# Shaping a helical minibinder against a bacterial peroxiredoxin

A leucine in a run of hydrophobic loop residues, a few places before a lysine and an arginine, is the landmark of this site on a bacterial thioredoxin-dependent peroxiredoxin, an enzyme that reduces peroxides.

Target sequence: MALKIGTQAPDFSVKGTSKLTLNLHQDLSGRSFVLYFYPKDFTPGCTAEACEFRDQFEAFRDLDIPVFGVSRDSIETHEKFKKTHKLPFELLSDESGKVCKAYDALIPLIKMPKRITYFIDSDMKIAGVFQDMFESKKHIEAMLKKLKK

Starting minibinder, 94 residues: GLNELLKDMKKDERKLRRYLKNGDFEEFEDVFENLYQGIEIMKELFIMKRKEKGDGMSPEDEKAYNKFMKAYKETKKVLKKLKKEYEKKVKALQ

A model of the two together, with the target as the first chain:
């Protein structure tokens, strides 16, 4: 089951695109941010979702809310994906699947991340959970509507 | 492998029926989302592999593709039915 609203976001340290090493609690404490989990770079569904985040990116930037995508792809694959689709946000490489598992985002059947998005507040608490994989546009729009409060 | 994946898909279908019968709606929702997303992801991966190989598909690859796609269609039908039953039960509690 997805993490519940009000629980503390599990800490982690992973590599991301643009030579990022993210230490979640250390680097993002005091800031609200989005972690969105997705199955695999370059698949049609994941490409559509990433492009929707790209197309809505100015709204996130205006709210001072960083966005991070998470999958089990390598950094090399993430760099190609980010470049190909001109993604203005960073992608995190969870090759081991430990982050996906900690966020209850690992599908047991196939051991790949499910499509789930978390909004994490400045106190490092889960403040939003979004799982509508059919309507990624509505998913992101609903999240932005909530965040503008 | 493929046979284990197909067995696990059927196991999840049985779990969904049990949870629905018992009124374990949170557990139903969790397994439903995982199974639904899992088969959609696997479908995309099978389609991508077929496109990448084109004429290079082995008889084994083609057989696996057809076997998965048959199971996908069957499981998709079951999920649609279970979702309708779930929605009726949840509405009746409101």
């Amino acid at each position: 089951m997805a993490l519940k609203i009000g629980t503390q976001a599990p800490d982690f340290s992973v590599k991301g695109t643009s030579k990022l090493t993210l230490n979640l609690h250390q680097d993002l404490s005091g800031r609200s941010f989005v972690l969105y989990f997705y199955p695999k770079d370059f698949t049609p569904g994941c490409t559509a979702e990433a492009c929707e985040f790209r197309d809505q990116f100015e709204a996130f930037r205006d709210l001072d809310i960083p966005v991070f995508g998470v999958s089990r792809d390598s950094i090399e694959t993430h760099e190609k994906f980010k470049k190909t689709h001109k993604l203005p946000f960073e992608l995190l490489s969870d090759e081991s699947g430990k982050v996906c598992k900690a966020y209850d985002a690992l599908i047991p059947l196939i051991k790949m991340p499910k499509r789930i998005t978390y909004f994490i507040d400045s106190d490092m608490k889960i403040a939003g959970v979004f799982q509508d994989m059919f309507e990624s546009k509505k998913h992101i729009e609903a999240m932005l509507k909530k965040l503008k409060k | 492998g493929l046979n284990e994946l197909l067995k696990d898909m059927k196991k999840d279908e049985r779990k969904l029926r049990r949870y629905l019968k018992n009124g374990d709606f949170e557990e139903f929702e969790d397994v439903f989302e995982n199974l639904y997303q899992g088969i959609e992801i696997m479908k995309e991966l099978f389609i991508m592999k077929r496109k990448e190989k084109g004429d290079g598909m082995s008889p084994e690859d083609e057989k696996a593709y057809n076997k998965f796609m048959k199971a996908y269609k069957e499981t998709k039908k079951v999920l649609k039915k279970l979702k309708k039953e779930y929605e009726k039960k949840v509405k009746a509690l409101q």

Nothing here has been tested at the bench, and all structures and effects on binding are a model's predictions.

At the start, the binder's helix 1 rests on that leucine, target L109, while helix 2 makes the remaining contacts. Each round applies one or more substitutions to the current lead, the best binder so far.

## Round 1: K77A

Q: What follows from K77A, which trims a lysine in helix 3?

A: The substitution is predicted to be neutral, and the starting design remains the current lead. Neither lysine nor alanine has a steady target contact here, which probably explains the indifference. Elsewhere, binder L45 loses its packing on target K40 at no evident cost.

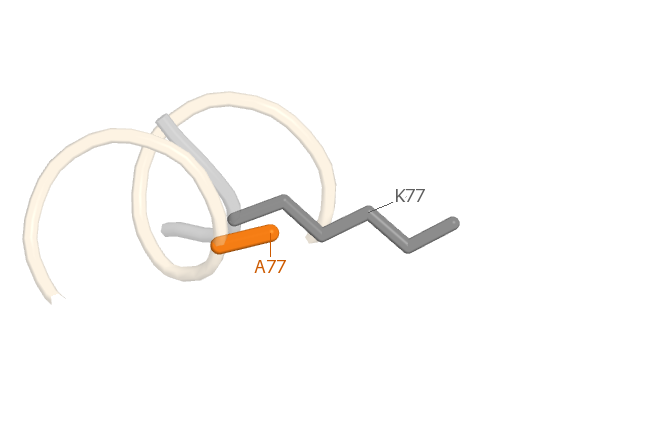
K77A has no target residue near enough to draw; in the close-ups, old side chains are gray, new ones orange and target residues blue. Dashes in these pictures mark polar contacts in a single prediction; the text goes by what most predictions agree on, which may be fewer bonds.

## Round 2: Q37S

Q: How does the design fare with Q37S in helix 2?

A: It is less likely to bind, by the model, and is set aside. Binder Q37 lies against target K114 and R115 and hydrogen-bonds to the latter's backbone. With serine, the model finds no reliable placement for the binder. Serine is also polar, but probably too short to reach that backbone.

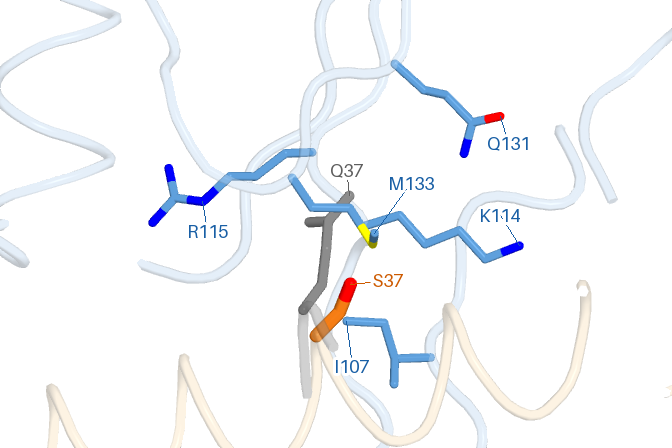
Q37S is shown with target I107, K114, R115, Q131 and M133.

## Round 3: D8G

Q: What is the effect of D8G, which removes a side chain from helix 1?

A: It is predicted to be beneficial, and the variant becomes the current lead. Binder D8 packs against target L109, whereas glycine only grazes it, and binder M9 also loses its packing there. Taking a charge away from a hydrophobic side chain may be worth more than the lost contact, though this is an inference.

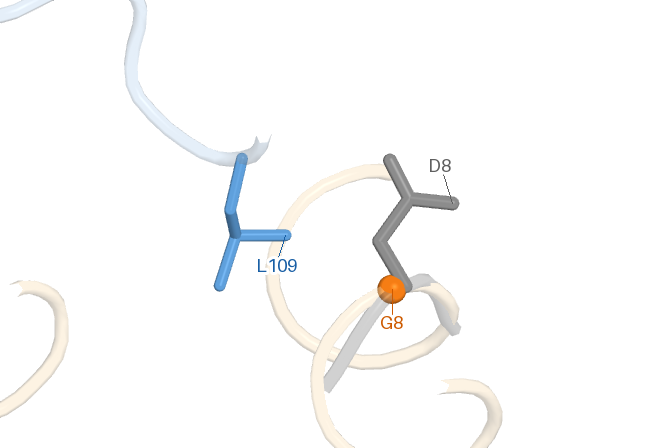
D8G is shown beside target L109.

## Round 4: E26V, N34Y, Q37D, E44A

Q: What happens when helix 2 takes E26V, N34Y, Q37D and E44A together?

A: The set is predicted to be strongly deleterious and is dropped. In the current lead, binder E26 touches target M1, while binder N34, Q37 and E44 hydrogen-bond to target K114, the R115 backbone and the G45 backbone, respectively. The variant cannot be placed with confidence. Disrupting those bonds is a plausible cause, but no single substitution can be blamed.

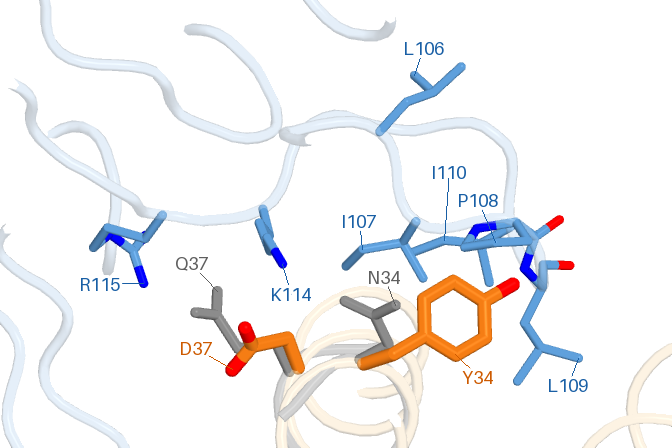
N34Y and Q37D are laid onto the earlier design's pose, near target I107, L109, I110, K114 and R115.

## Round 5: F32Y, Q37L, I41V, E44K

Q: How do F32Y, Q37L, I41V and E44K, all in helix 2, compare with the current lead?

A: The variant is far inferior by the score, so the lead stands. There, binder F32 contacts target M133, and binder I41 nestles among target P39, I110 and M112. The new binding geometry is uncertain. Valine may underfill the space, leucine cannot make the side-chain hydrogen bond of binder Q37, and lysine reverses the charge facing target G45. Any of these could contribute.

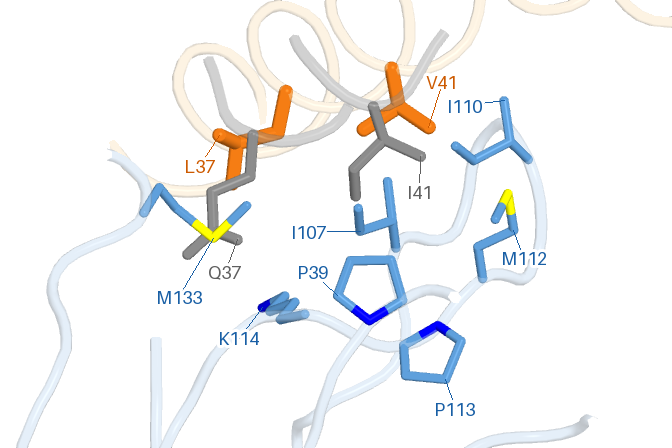
I41V and Q37L appear with target P39, I110, M112, K114 and M133.

## Round 6: D30L, F32I, Q37F, E44L

Q: What comes of placing D30L, F32I, Q37F and E44L along helix 2?

A: By the model, this design is much less likely to bind, and it is not kept. Binder D30, Q37 and E44 hydrogen-bond to the target backbone at M1, R115 and G45, and binder F32 leans on target M133. No dependable pose emerges for the variant. Hydrophobic side chains cannot replace those bonds, which may explain the combined result.

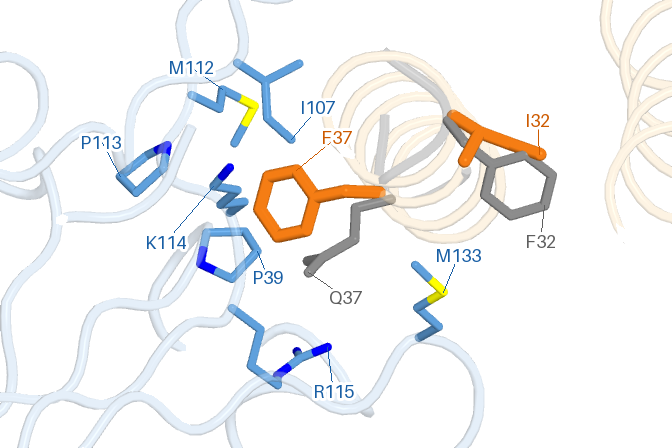
Q37F and F32I are overlaid on the earlier design's pose, with target M112, K114, R115 and M133.

## Round 7: G38M

Q: What does G38M do in the middle of helix 2?

A: It is predicted to be very harmful, and the current lead is unchanged. Binder G38 only brushes target I107 and I110, while methionine packs against both and against target L109. Binder E44 gains a hydrogen bond to target T43, but binder L5 loses target L109. The added contacts do not explain the result; perhaps the long side chain crowds the loop and shifts the binder.

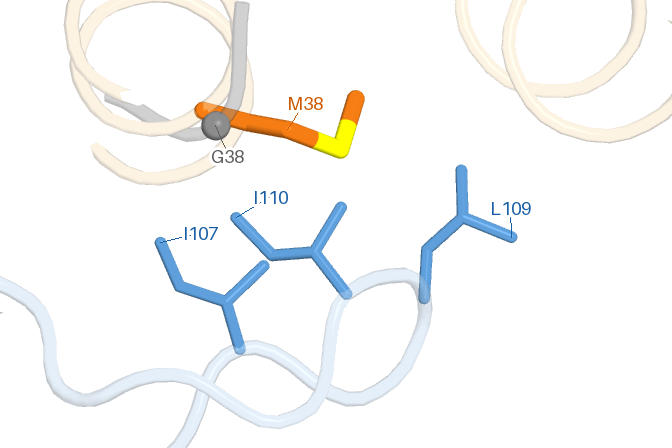
G38M is shown with target I107, L109 and I110.

## Round 8: D30I

Q: How does the model judge D30I in helix 2?

A: The substitution is predicted to be strongly deleterious and is discarded. Binder D30 packs against target M1 and hydrogen-bonds to its backbone, though it sits near the like charge of target D104. Isoleucine keeps only the packing. Binder N34 also loses its bond to target K114, and binder I41 its contact with target M112. The aspartate's hydrogen bond seems to matter more than any repulsion.

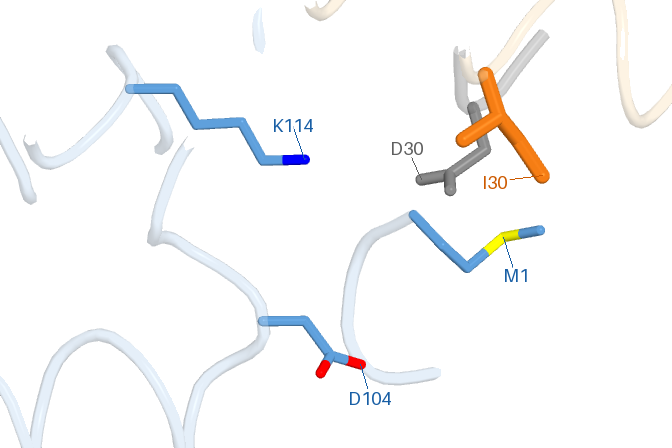
D30I is drawn with target M1, D104 and K114.

## Round 9: L5K, M9R, E33L, Q37M

Q: What results from L5K and M9R in helix 1, with E33L and Q37M in helix 2?

A: The combination is far inferior by the score and goes no further. In the current lead, binder L5 rests on target L109, which binder M9 just skims, and binder E33 lies against target Q131 and M133. The variant has no trustworthy placement. Charges beside the leucine and loss of the binder's Q37 hydrogen bond are both candidate causes.

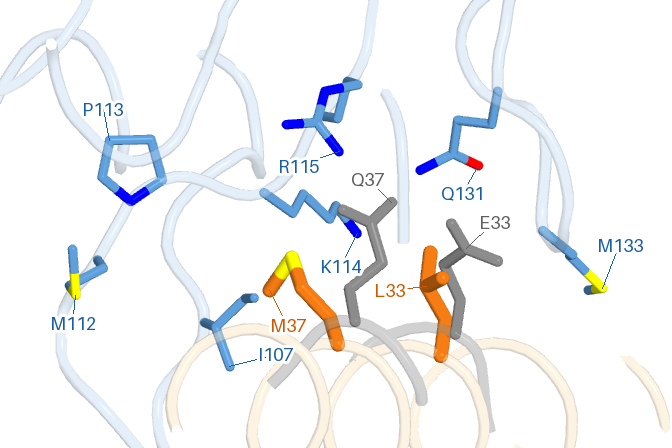
Q37M and E33L are laid onto the earlier design's pose, beside target K114, R115, Q131 and M133.

## Round 10: E26W, D30F, Y36F, M42I

Q: Where do E26W, D30F, Y36F and M42I, all in helix 2, leave the design?

A: They are predicted to be very harmful together, and none is retained. Binder E26 and D30 meet target M1, binder Y36 contacts target M133 and F134, and binder M42 touches target I110. The model cannot settle the variant on the target. Losing the aspartate echoes round 8, although the other substitutions may share the blame.

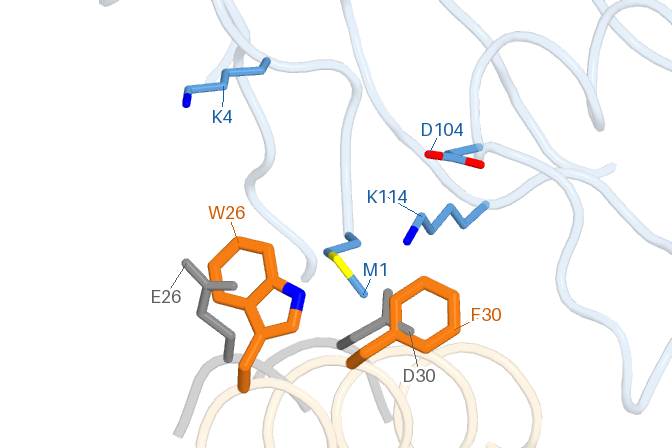
D30F and E26W are shown with target M1, K4, D104 and K114.

## Round 11: N34E, Q37W, M48F, K83I

Q: What is predicted for N34E, Q37W and M48F in helix 2, plus K83I in helix 3?

A: Binding is much less likely, by the model, and the current lead stays. Binder N34 and Q37 hydrogen-bond to target K114 and the R115 backbone, binder M48 rests on target T43, and binder K83 scarcely reaches target M133. The variant's contacts are too uncertain to read. Tryptophan may be too bulky for the glutamine's place, but this round does not isolate it.

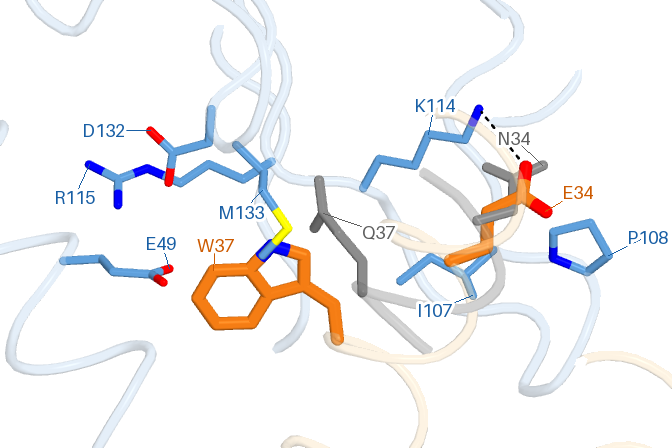
Q37W and N34E appear with target I107, P108, K114, R115 and M133.

## Round 12: E26M

Q: What does E26M, early in helix 2, do on its own?

A: It is predicted to be deleterious and is left behind. Both side chains pack against target M1, so the contacts do not explain the difference. Binder E26 forms a salt bridge with target K4 in the starting design, hinting that negative charge suits this spot, although the current lead lacks that bridge.

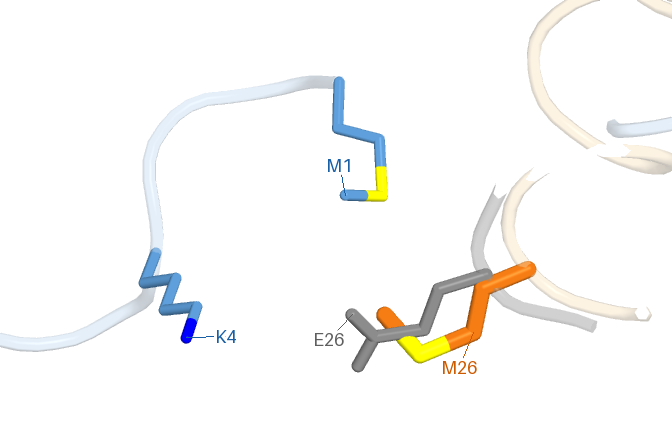
E26M is shown near target M1 and K4.

## Round 13: G38A

Q: How does the design respond to G38A in helix 2?

A: The substitution is predicted to be helpful and joins D8G in the current lead. Where glycine hardly reaches target I107 and I110, alanine packs against I110. Read alongside round 7, this suggests a gap that suits a methyl group but not a methionine. Alanine also favors helices more than glycine does, which may contribute.

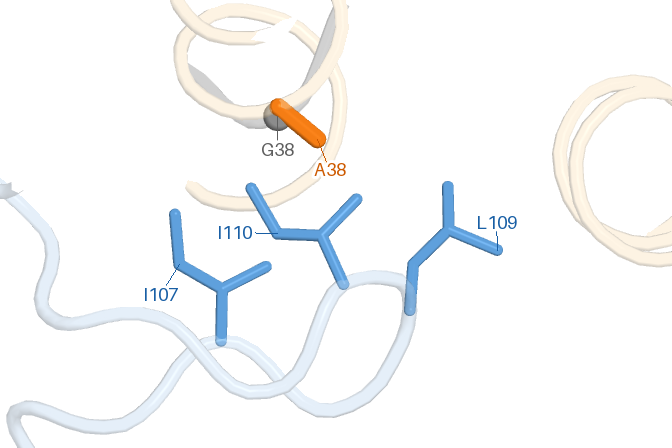
G38A is drawn with target I107, L109 and I110.

## Round 14: F46Y

Q: What follows when F46Y adds a hydroxyl in helix 2?

A: It is predicted to be harmless but brings no gain, so the current lead is kept. Neither ring makes lasting contact with the target, and the hydroxyl presumably has nothing to engage across the interface.

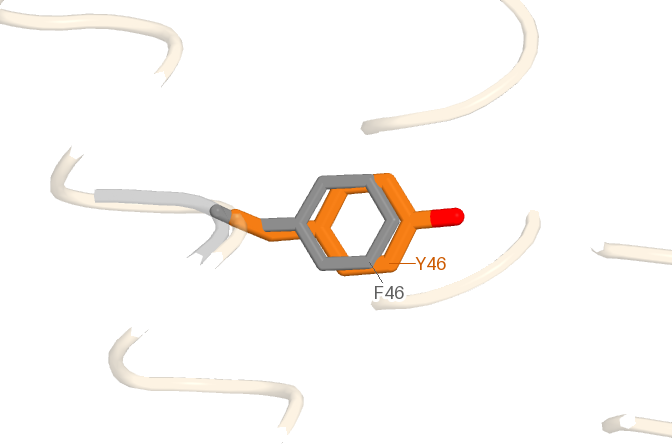
F46Y is shown with no target residue close enough to draw.

## Round 15: L16I, E60K, K77A, Y86R

Q: What happens with L16I in helix 1 and E60K, K77A and Y86R in helix 3?

A: The variant is superior by the score, and all four substitutions enter the current lead. None of these positions touches the target steadily, before or after. Elsewhere, binder Y36 gains packing on target F134, and binder Q37 and E40 on target M133. The effect may be indirect, through how the bundle presents helix 2. K77A alone is predicted to be neutral in round 1, and no one substitution can take the credit here.

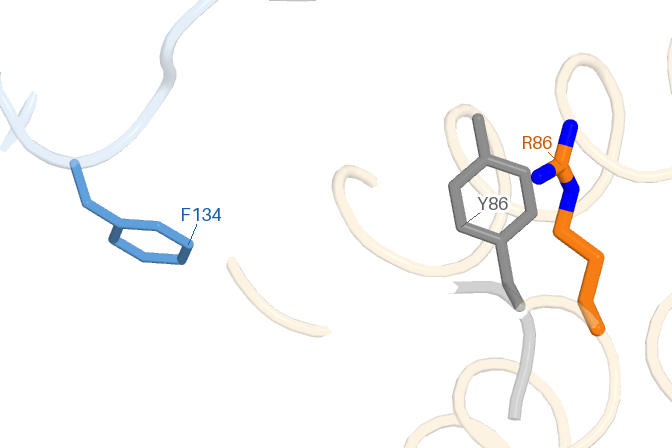
Y86R is shown with target F134.

## Round 16: E62L

Q: What is the effect of E62L in helix 3?

A: It is predicted to be neutral and is not carried forward. Neither side chain holds a steady target contact. Binder M48 picks up packing on target P44, with no apparent benefit.

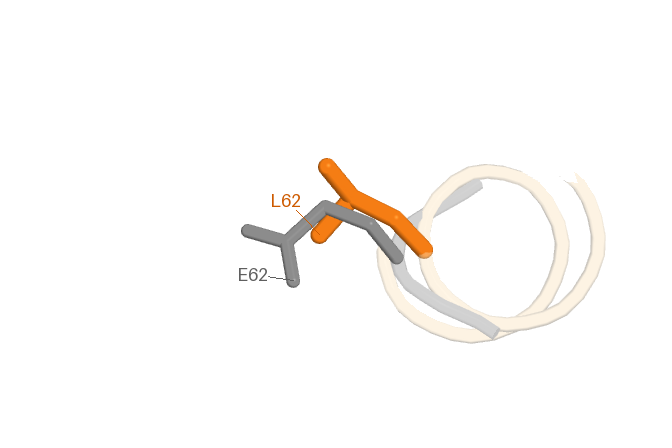
E62L is shown with no target residue within drawing range.

## What this target wants from a binder

The best design is the lead from round 15, carrying D8G, L16I, G38A, E60K, K77A and Y86R. It is far superior to the start by the score, and its interface is predicted with confidence.

Final sequence: GLNELLKGMKKDERKIRRYLKNGDFEEFEDVFENLYQAIEIMKELFIMKRKEKGDGMSPKDEKAYNKFMKAYKETKAVLKKLKKEREKKVKALQ

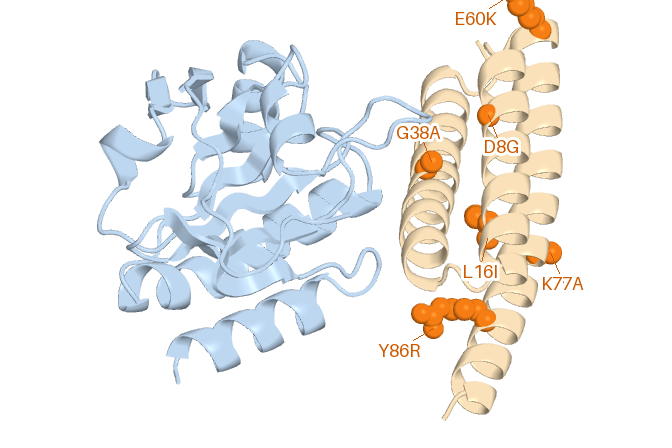
The final complex is shown with the target pale blue, the binder pale orange and the side chains that differ from the start as orange spheres.

The predictions favor a helix 2 that combines polar anchors with a hydrophobic patch. Binder D30 and Q37 bond to the target backbone at M1 and R115, and single substitutions support keeping both, along with glutamate at binder position 26. Binder N34 bonds to target K114, while binder E44 bonds to the target's G45 backbone and forms a salt bridge with its R115. These two are changed only in groups, so their individual worth is less certain.

For packing, the modelled interface uses binder I41, M42, L45 and M48 against target P39, K40, T43, I110 and M112, with binder Y36 and E40 at target M133 and F134. The predictions prefer alanine at binder position 38, facing target I110. Beside target L109, the best design keeps binder L5 and has glycine rather than aspartate at position 8.

The predictions argue against shortening binder Q37 to serine, making D30 hydrophobic, placing a long side chain at position 38, or replacing several polar anchors at once.